Scientist: The target is a carboxypeptidase regulatory-like domain-containing protein from Planctomycetota, possibly just one domain of it. What is its binding site like?

Colleague: It is a face of strands bordered by loops and a short helical stretch, mixing nonpolar side chains with charged ones.

Scientist: The target sequence is MPACDWKLLTSILITLFAIGCDRDSEGPELAVVNGTIKYQGDPLENAMVLFLPDTPGDPSASATTDASGRYRLQSATSGNGAIVGRYRVTVTARGPDKVLPEGQSLSGLPGGNTEPGEPLIPSKYFLPDTSGLIGLVESGKNTIDFELTK

The starting minibinder, 94 residues in three helices, is SDEVEEIRKELDKIKQAQYFALDILDPARKSKDYKDKDFVDYLLDTFKKEKEYLKEARKVLEKNPDENKDLLELIDSLEESVKNLTKDFKELLQ

Structure prediction before any mutation:
Amino acid sequence: MPACDWKLLTSILITLFAIGCDRDSEGPELAVVNGTIKYQGDPLENAMVLFLPDTPGDPSASATTDASGRYRLQSATSGNGAIVGRYRVTVTARGPDKVLPEGQSLSGLPGGNTEPGEPLIPSKYFLPDTSGLIGLVESGKNTIDFELTK
Amino acid sequence: SDEVEEIRKELDKIKQAQYFALDILDPARKSKDYKDKDFVDYLLDTFKKEKEYLKEARKVLEKNPDENKDLLELIDSLEESVKNLTKDFKELLQ
């Protein structure tokens, strides 16, 4: 068995959107952030949630929603949660990828033989400047829900 | 195997993140994202982590290359895409 630290790589995989190893140190206080995302009243499954900090130098935090539309933030550098502060929030969600017929791969596309699925929510939610979504993270435990509209 | 299926799920997450990054580069978009250094830095750091993951995932999958042929081809495409995305986002700040 190669000594490639596969368990460590798996941890990196799970936190790819949060990016970072959490260390047990006297770092900035992390707040727990959970919530639910709905679109037009229905839970939004498998959506990517990004909290991009207003404070320069603070790490981002992210999550993917489950089947009930629930998410739990992971800091890019510090483990579960997010540093206290104000965040611009994005939500992205797409339907299943479109598989191209064999022999019709497009060079330079992610996946090669697939195209992105259709957006499941308005594309304004995909960018920090157009989403209109704000997360105010306070110390302790936060529940931050987003109700997305057409 | 469980390990290969975990890699498959993670490669799909990488693919979706790259689709998102491509939407930002759409020439028809006139947004302040070009001036948002923190957002661009977030994306560039994400691309760096994707490159690192893809390299390590390939090592695992190459242990059984015929069985994992589709995933290895997916890795090839994601590596090409993230290389182009990295270049394009760096140029966006100029």

How far can we trust what follows?

Colleague: Every structure and outcome here is a computed prediction, unchecked by experiment. Each mutant is built on and compared with the incumbent, the best design so far.

Scientist: What happens with A17M in helix 1, Y42Q in helix 2 and E80Q in helix 3?

Colleague: That mutant is predicted to bind worse, so we keep the starting design. Met17 reaches the target's Met48, but Gln42 only brushes a surface where tyrosine lay against the target's Leu50, Leu52 and Ser60. Gln80 loses the hydrogen bond to the target's Ser107, and the binder's Tyr19 and Ser77 lose hydrogen bonds too. Together, the losses probably outweigh the gain.

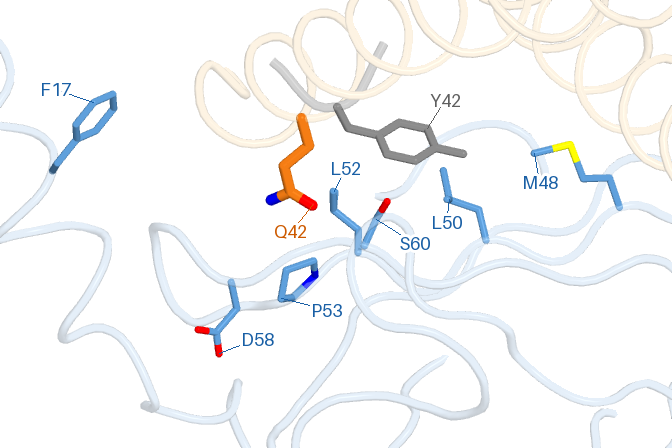
Y42Q near the target's Leu50, Leu52 and Ser60, with the old side chain gray, the new one orange and target residues blue. Only one of the repeated predictions is pictured each time, with dashes for its possible hydrogen bonds; the text counts only contacts that most of the models share.

Scientist: How about K15T in helix 1 with D38F in helix 2?

Colleague: The pair is expected to hurt and is dropped. The binder's Lys15 forms a salt bridge with the target's Asp97 and touches Pro110, while its Asp38 only grazes the target's Pro56. Short, uncharged threonine cannot make that bridge, but the mutant's placement is too uncertain to blame either mutation.

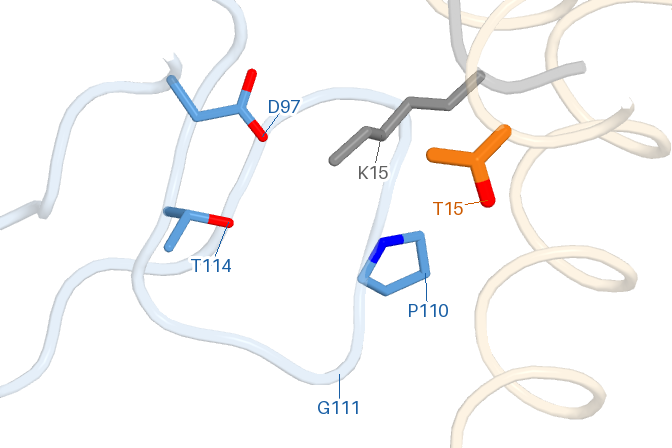
K15T with the target's Asp97, Pro110 and Thr114.

Scientist: And D33N, in the loop after helix 1, with Y42L?

Colleague: In silico it performs about the same, and the incumbent stays. Asn33 removes a negative charge near the target's Asp129 but loses contact with Leu127. Leu42 only skims the target's Leu52 and Ser60. Relieved repulsion may offset the lost packing, or the tyrosine ring may be dispensable.

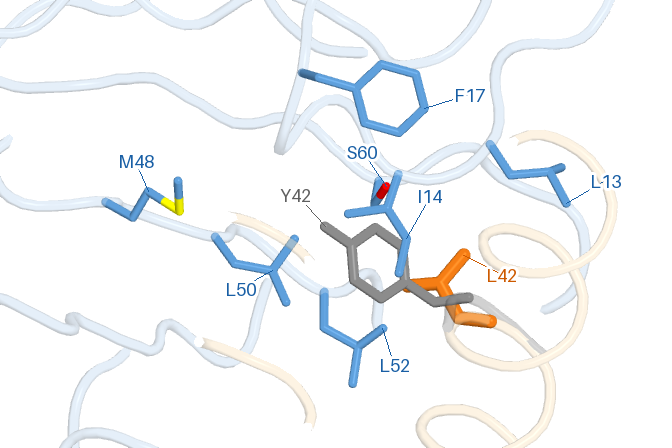
Y42L with the target's Leu50, Leu52 and Ser60.

Scientist: What about E3V and E10L in helix 1, plus Y42P?

Colleague: This is computed to be strongly unfavorable and goes no further. In the incumbent, Glu3 grazes the target's Trp6 and Glu10 touches its Leu13. The mutant has no reliable placement, so I can only infer a cause: proline lacks the backbone NH a helix needs and may distort helix 2, besides removing Tyr42's contacts.

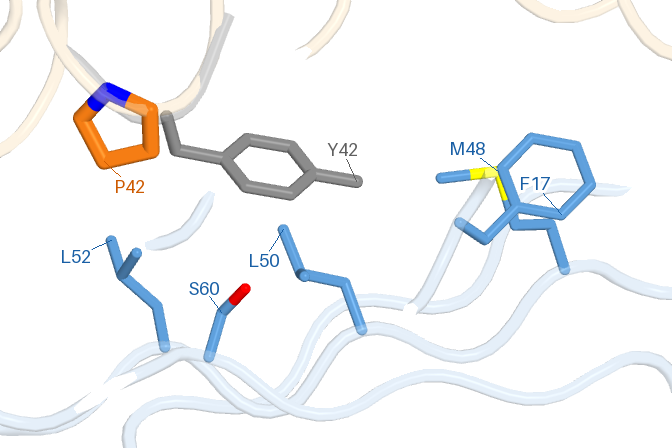
Y42P laid onto the incumbent's pose, with the target's Leu50, Leu52 and Ser60.

Scientist: What do F20N and K30G, both in helix 1, do?

Colleague: They are predicted to bind better, and the mutant becomes the incumbent. Phe20 simply rested on the target's Thr92, whereas Asn20 keeps that contact and hydrogen-bonds to Thr92 and Arg94. A small amide plausibly suits those polar neighbors. However, position 30 changes too, though neither residue there holds the target, and the binder moves, taking its Ser77 off the target's Gly111. Asn20 cannot take sole credit.

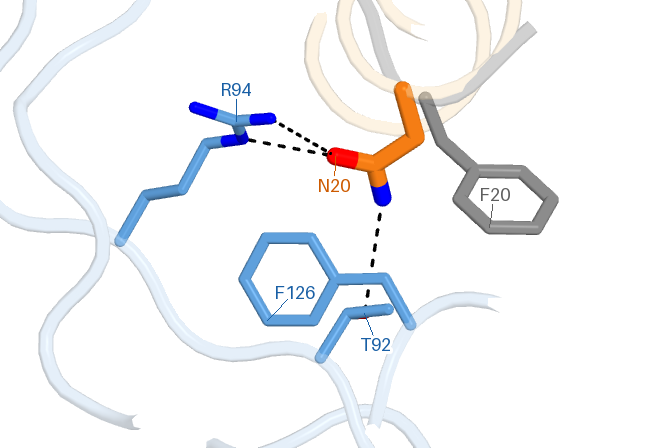
F20N with the target's Thr92, Arg94 and Phe126.

Scientist: Take R29Y in helix 1, with F39L and Y42R in helix 2.

Colleague: That combination underperforms badly in silico and is discarded. The binder's Arg29 only grazes the target's Ser123, but Phe39 and Tyr42 together cover the target's Leu50, Leu52, Leu127 and Pro128. Removing both rings and putting a charge beside those leucines could spoil the patch, although no dependable structure emerges to show it.

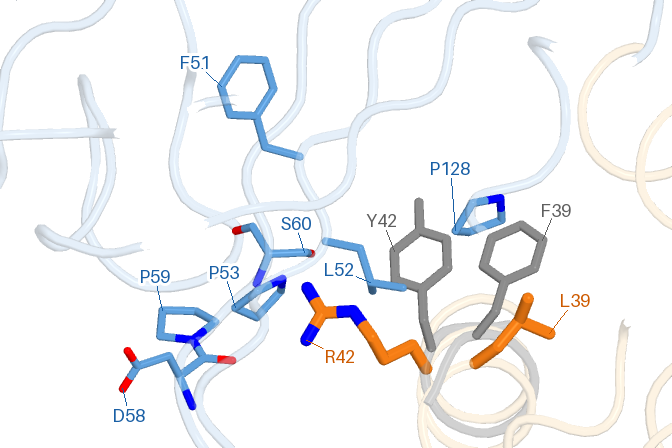
Y42R and F39L laid onto the incumbent's pose, with the target's Leu52, Ser60 and Pro128.

Scientist: What of P27A in helix 1, with L74F and E80K in helix 3?

Colleague: These are expected to help greatly, and all three are carried forward. Ala27 nestles against the target's Phe126 and Leu127, where proline made no lasting contact, and alanine also suits a helix better. Phe74 leans on the target's Gly111, which leucine only grazed, while Lys80 gives up the bond to Ser107. As the binder resettles, its Lys15 trades the target's Asp97 for hydrogen bonds to Thr114. Ala27 is an attractive explanation, but it isn't tested alone.

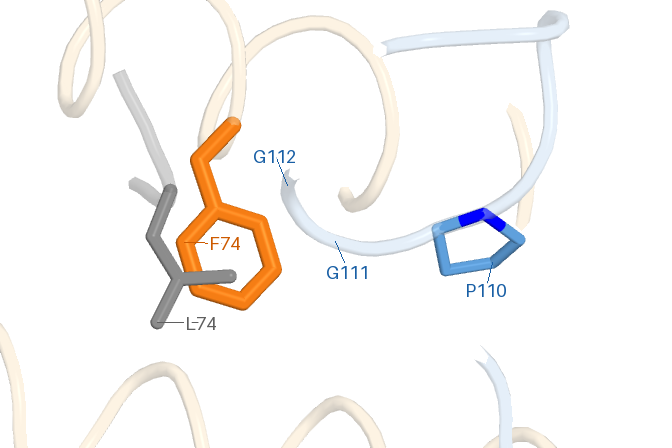
L74F with the target's Pro110, Gly111 and Gly112.

Scientist: How does K15S fare with Y34R in the loop and E73Q in helix 3?

Colleague: It is computed to be unfavorable, so the incumbent holds. Ser15 loses lysine's contacts with the target's Thr114 and Pro116, presumably for lack of reach. Arg34 only approaches the target's Asp129, giving up tyrosine's contact with Leu127. Position 73 stays off the interface. The binder also shifts, and its Asn20 loses the bond to the target's Thr92, so several losses could contribute.

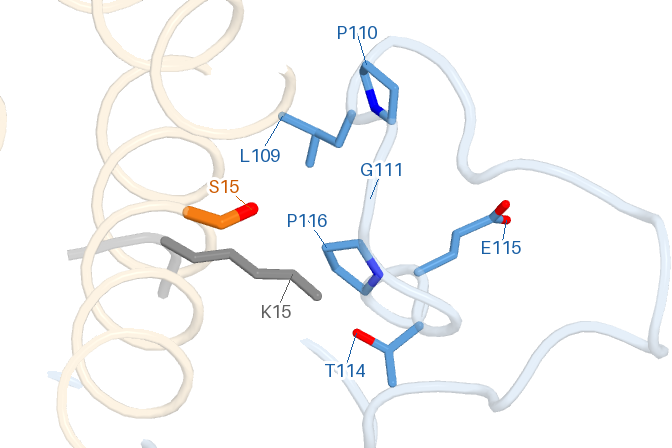
K15S with the target's Thr114, Glu115 and Pro116.

Scientist: And D38A and E50Q in helix 2, with D70E in helix 3?

Colleague: Predicted binding is essentially unchanged, and none is kept. None of the original residues holds the target, and afterward only Ala38 brushes the target's Leu52. The binder moves, but these positions seem to matter little.

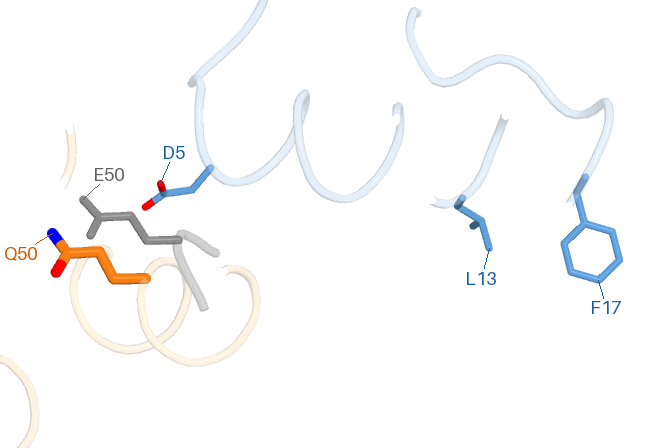
E50Q with the target's Asp5, Leu13 and Phe17.

Scientist: What does F74S do alone?

Colleague: It is computed to be neutral, and Phe74 stays. Serine loses the contact with the target's Gly111 and the binder repositions, without evident cost. That suggests the ring is not the main source of the earlier three-mutation gain.

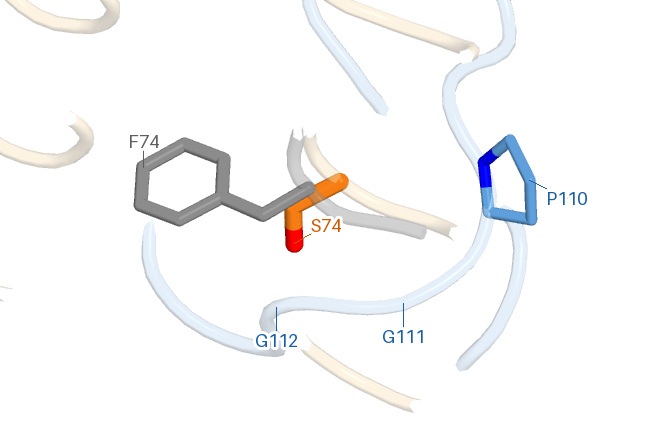
F74S with the target's Pro110, Gly111 and Gly112.

Scientist: What about K15R with A27G, both in helix 1?

Colleague: That mutant is predicted to bind far worse and is set aside. Arg15 makes a salt bridge to the target's Asp97 in place of the contacts with Thr114 and Pro116. Gly27 loses the target's Phe126 and Leu127, and as the binder shifts, its Tyr34 leaves Leu127 too. Glycine removes the methyl group and tends to loosen helices, which fits a role for Ala27, though arginine may share the blame.

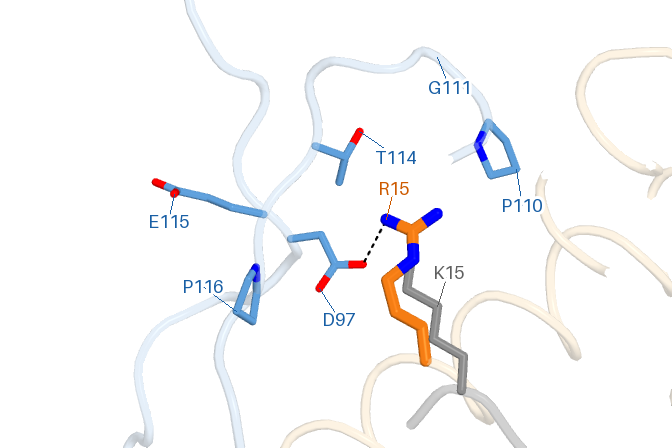
K15R with the target's Asp97, Thr114 and Pro116.

Scientist: And F39H by itself, in helix 2?

Colleague: It outperforms the incumbent in silico and replaces it. Histidine keeps phenylalanine's contacts with the target's Leu52, Leu127 and Pro128 but lets go of Leu50. The binder adjusts, bringing its Asp38 against the target's Leu52. The credit belongs to this mutation, yet the contacts don't clearly explain it. Perhaps a smaller, more polar ring lets helix 2 sit more comfortably.

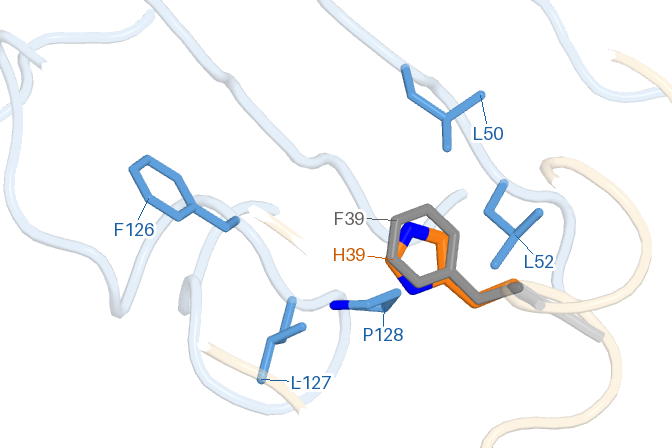
F39H with the target's Leu50, Leu52, Leu127 and Pro128.

Scientist: How do K49I in helix 2 and F74Y in helix 3 compare?

Colleague: They are expected neither to help nor to hurt, so neither is adopted. Ile49 meets the target's Leu16, where lysine only skimmed Ala76. Tyr74 touches the target's Gly111 instead of Leu109 and Pro110, where Phe74 now sits. Trading these peripheral contacts seems to achieve little.

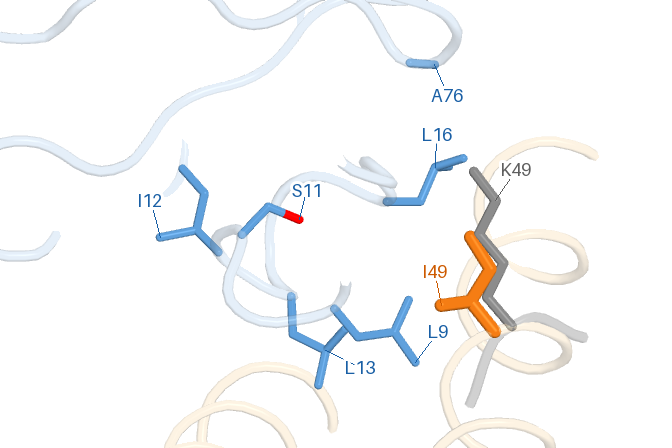
K49I with the target's Leu13, Leu16 and Ala76.

Scientist: What about E6T and E10N, early in helix 1?

Colleague: The mutant comes out level in silico, leaving the incumbent in place. Neither position has a persistent target contact before or after, which probably explains why removing their charges matters so little.

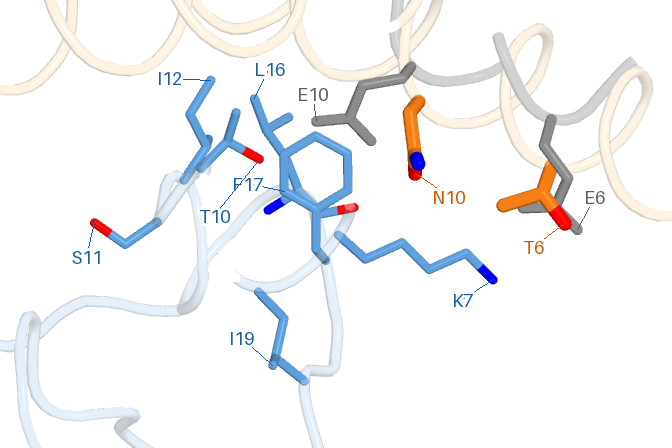
E10N and E6T with the target's Lys7, Thr10 and Leu16.

Scientist: And N20D, D38A and S77N, one in each helix?

Colleague: Binding is predicted to be about the same, and the incumbent stays. By now Asn20 only rests on the target's Thr92, while Asp20 hydrogen-bonds to it and forms a salt bridge with Arg94. Asn77 gains the target's Pro110, and the binder's Gln16 bonds to the target's Asp97, but Ala38 has less contact with Leu52. The cost of stripping water from polar groups may cancel the new bonds.

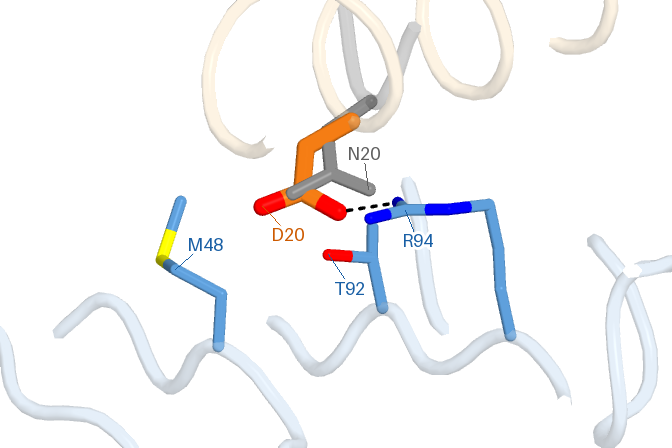
N20D with the target's Met48, Thr92 and Arg94.

Scientist: Which design is best overall?

Colleague: The one carrying F20N, P27A, K30G, F39H, L74F and E80K. It is predicted to bind far better than the start, with a confidently modelled interface. Its sequence is SDEVEEIRKELDKIKQAQYNALDILDAARGSKDYKDKDHVDYLLDTFKKEKEYLKEARKVLEKNPDENKDLLEFIDSLEKSVKNLTKDFKELLQ

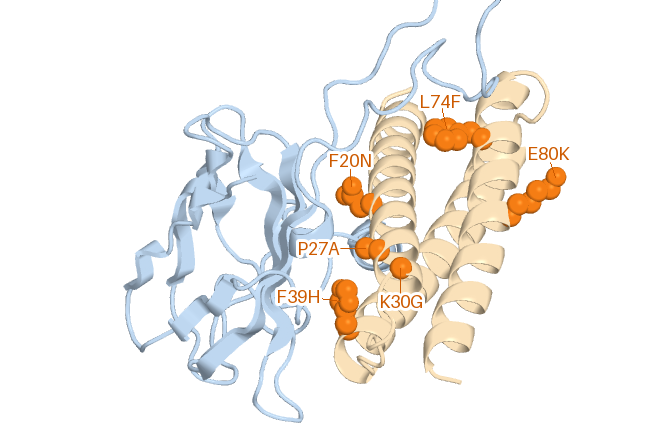
The final complex, with the target pale blue, the binder pale orange and side chains that differ from the start as orange spheres.

Scientist: So what does this target want from a binder?

Colleague: The predictions favor covering its nonpolar patch, with a small, helix-friendly Ala27 against the target's Phe126 and Leu127, Tyr34 on Leu127, and the compact His39 ring over Leu52, Leu127 and Pro128. The binder's Tyr42 covers the target's Met48, Leu50 and Ser60, though leucine there is tolerated alongside D33N.

They also favor polar partners around that patch: the binder's Gln16 for the target's Asn46, a small Asn20 or Asp20 for Thr92, and Asp23 and Asp36 for Arg94 and Arg88. The binder's Tyr19 and long Lys15 lie against the target's Pro116. Positions 6, 10 and 74 appear forgiving.

Replacing Lys15, putting glycine at 27, or putting proline, arginine or glutamine at 42 all look best avoided, although each is seen only alongside other mutations. An extra salt bridge does not by itself ensure better predicted binding.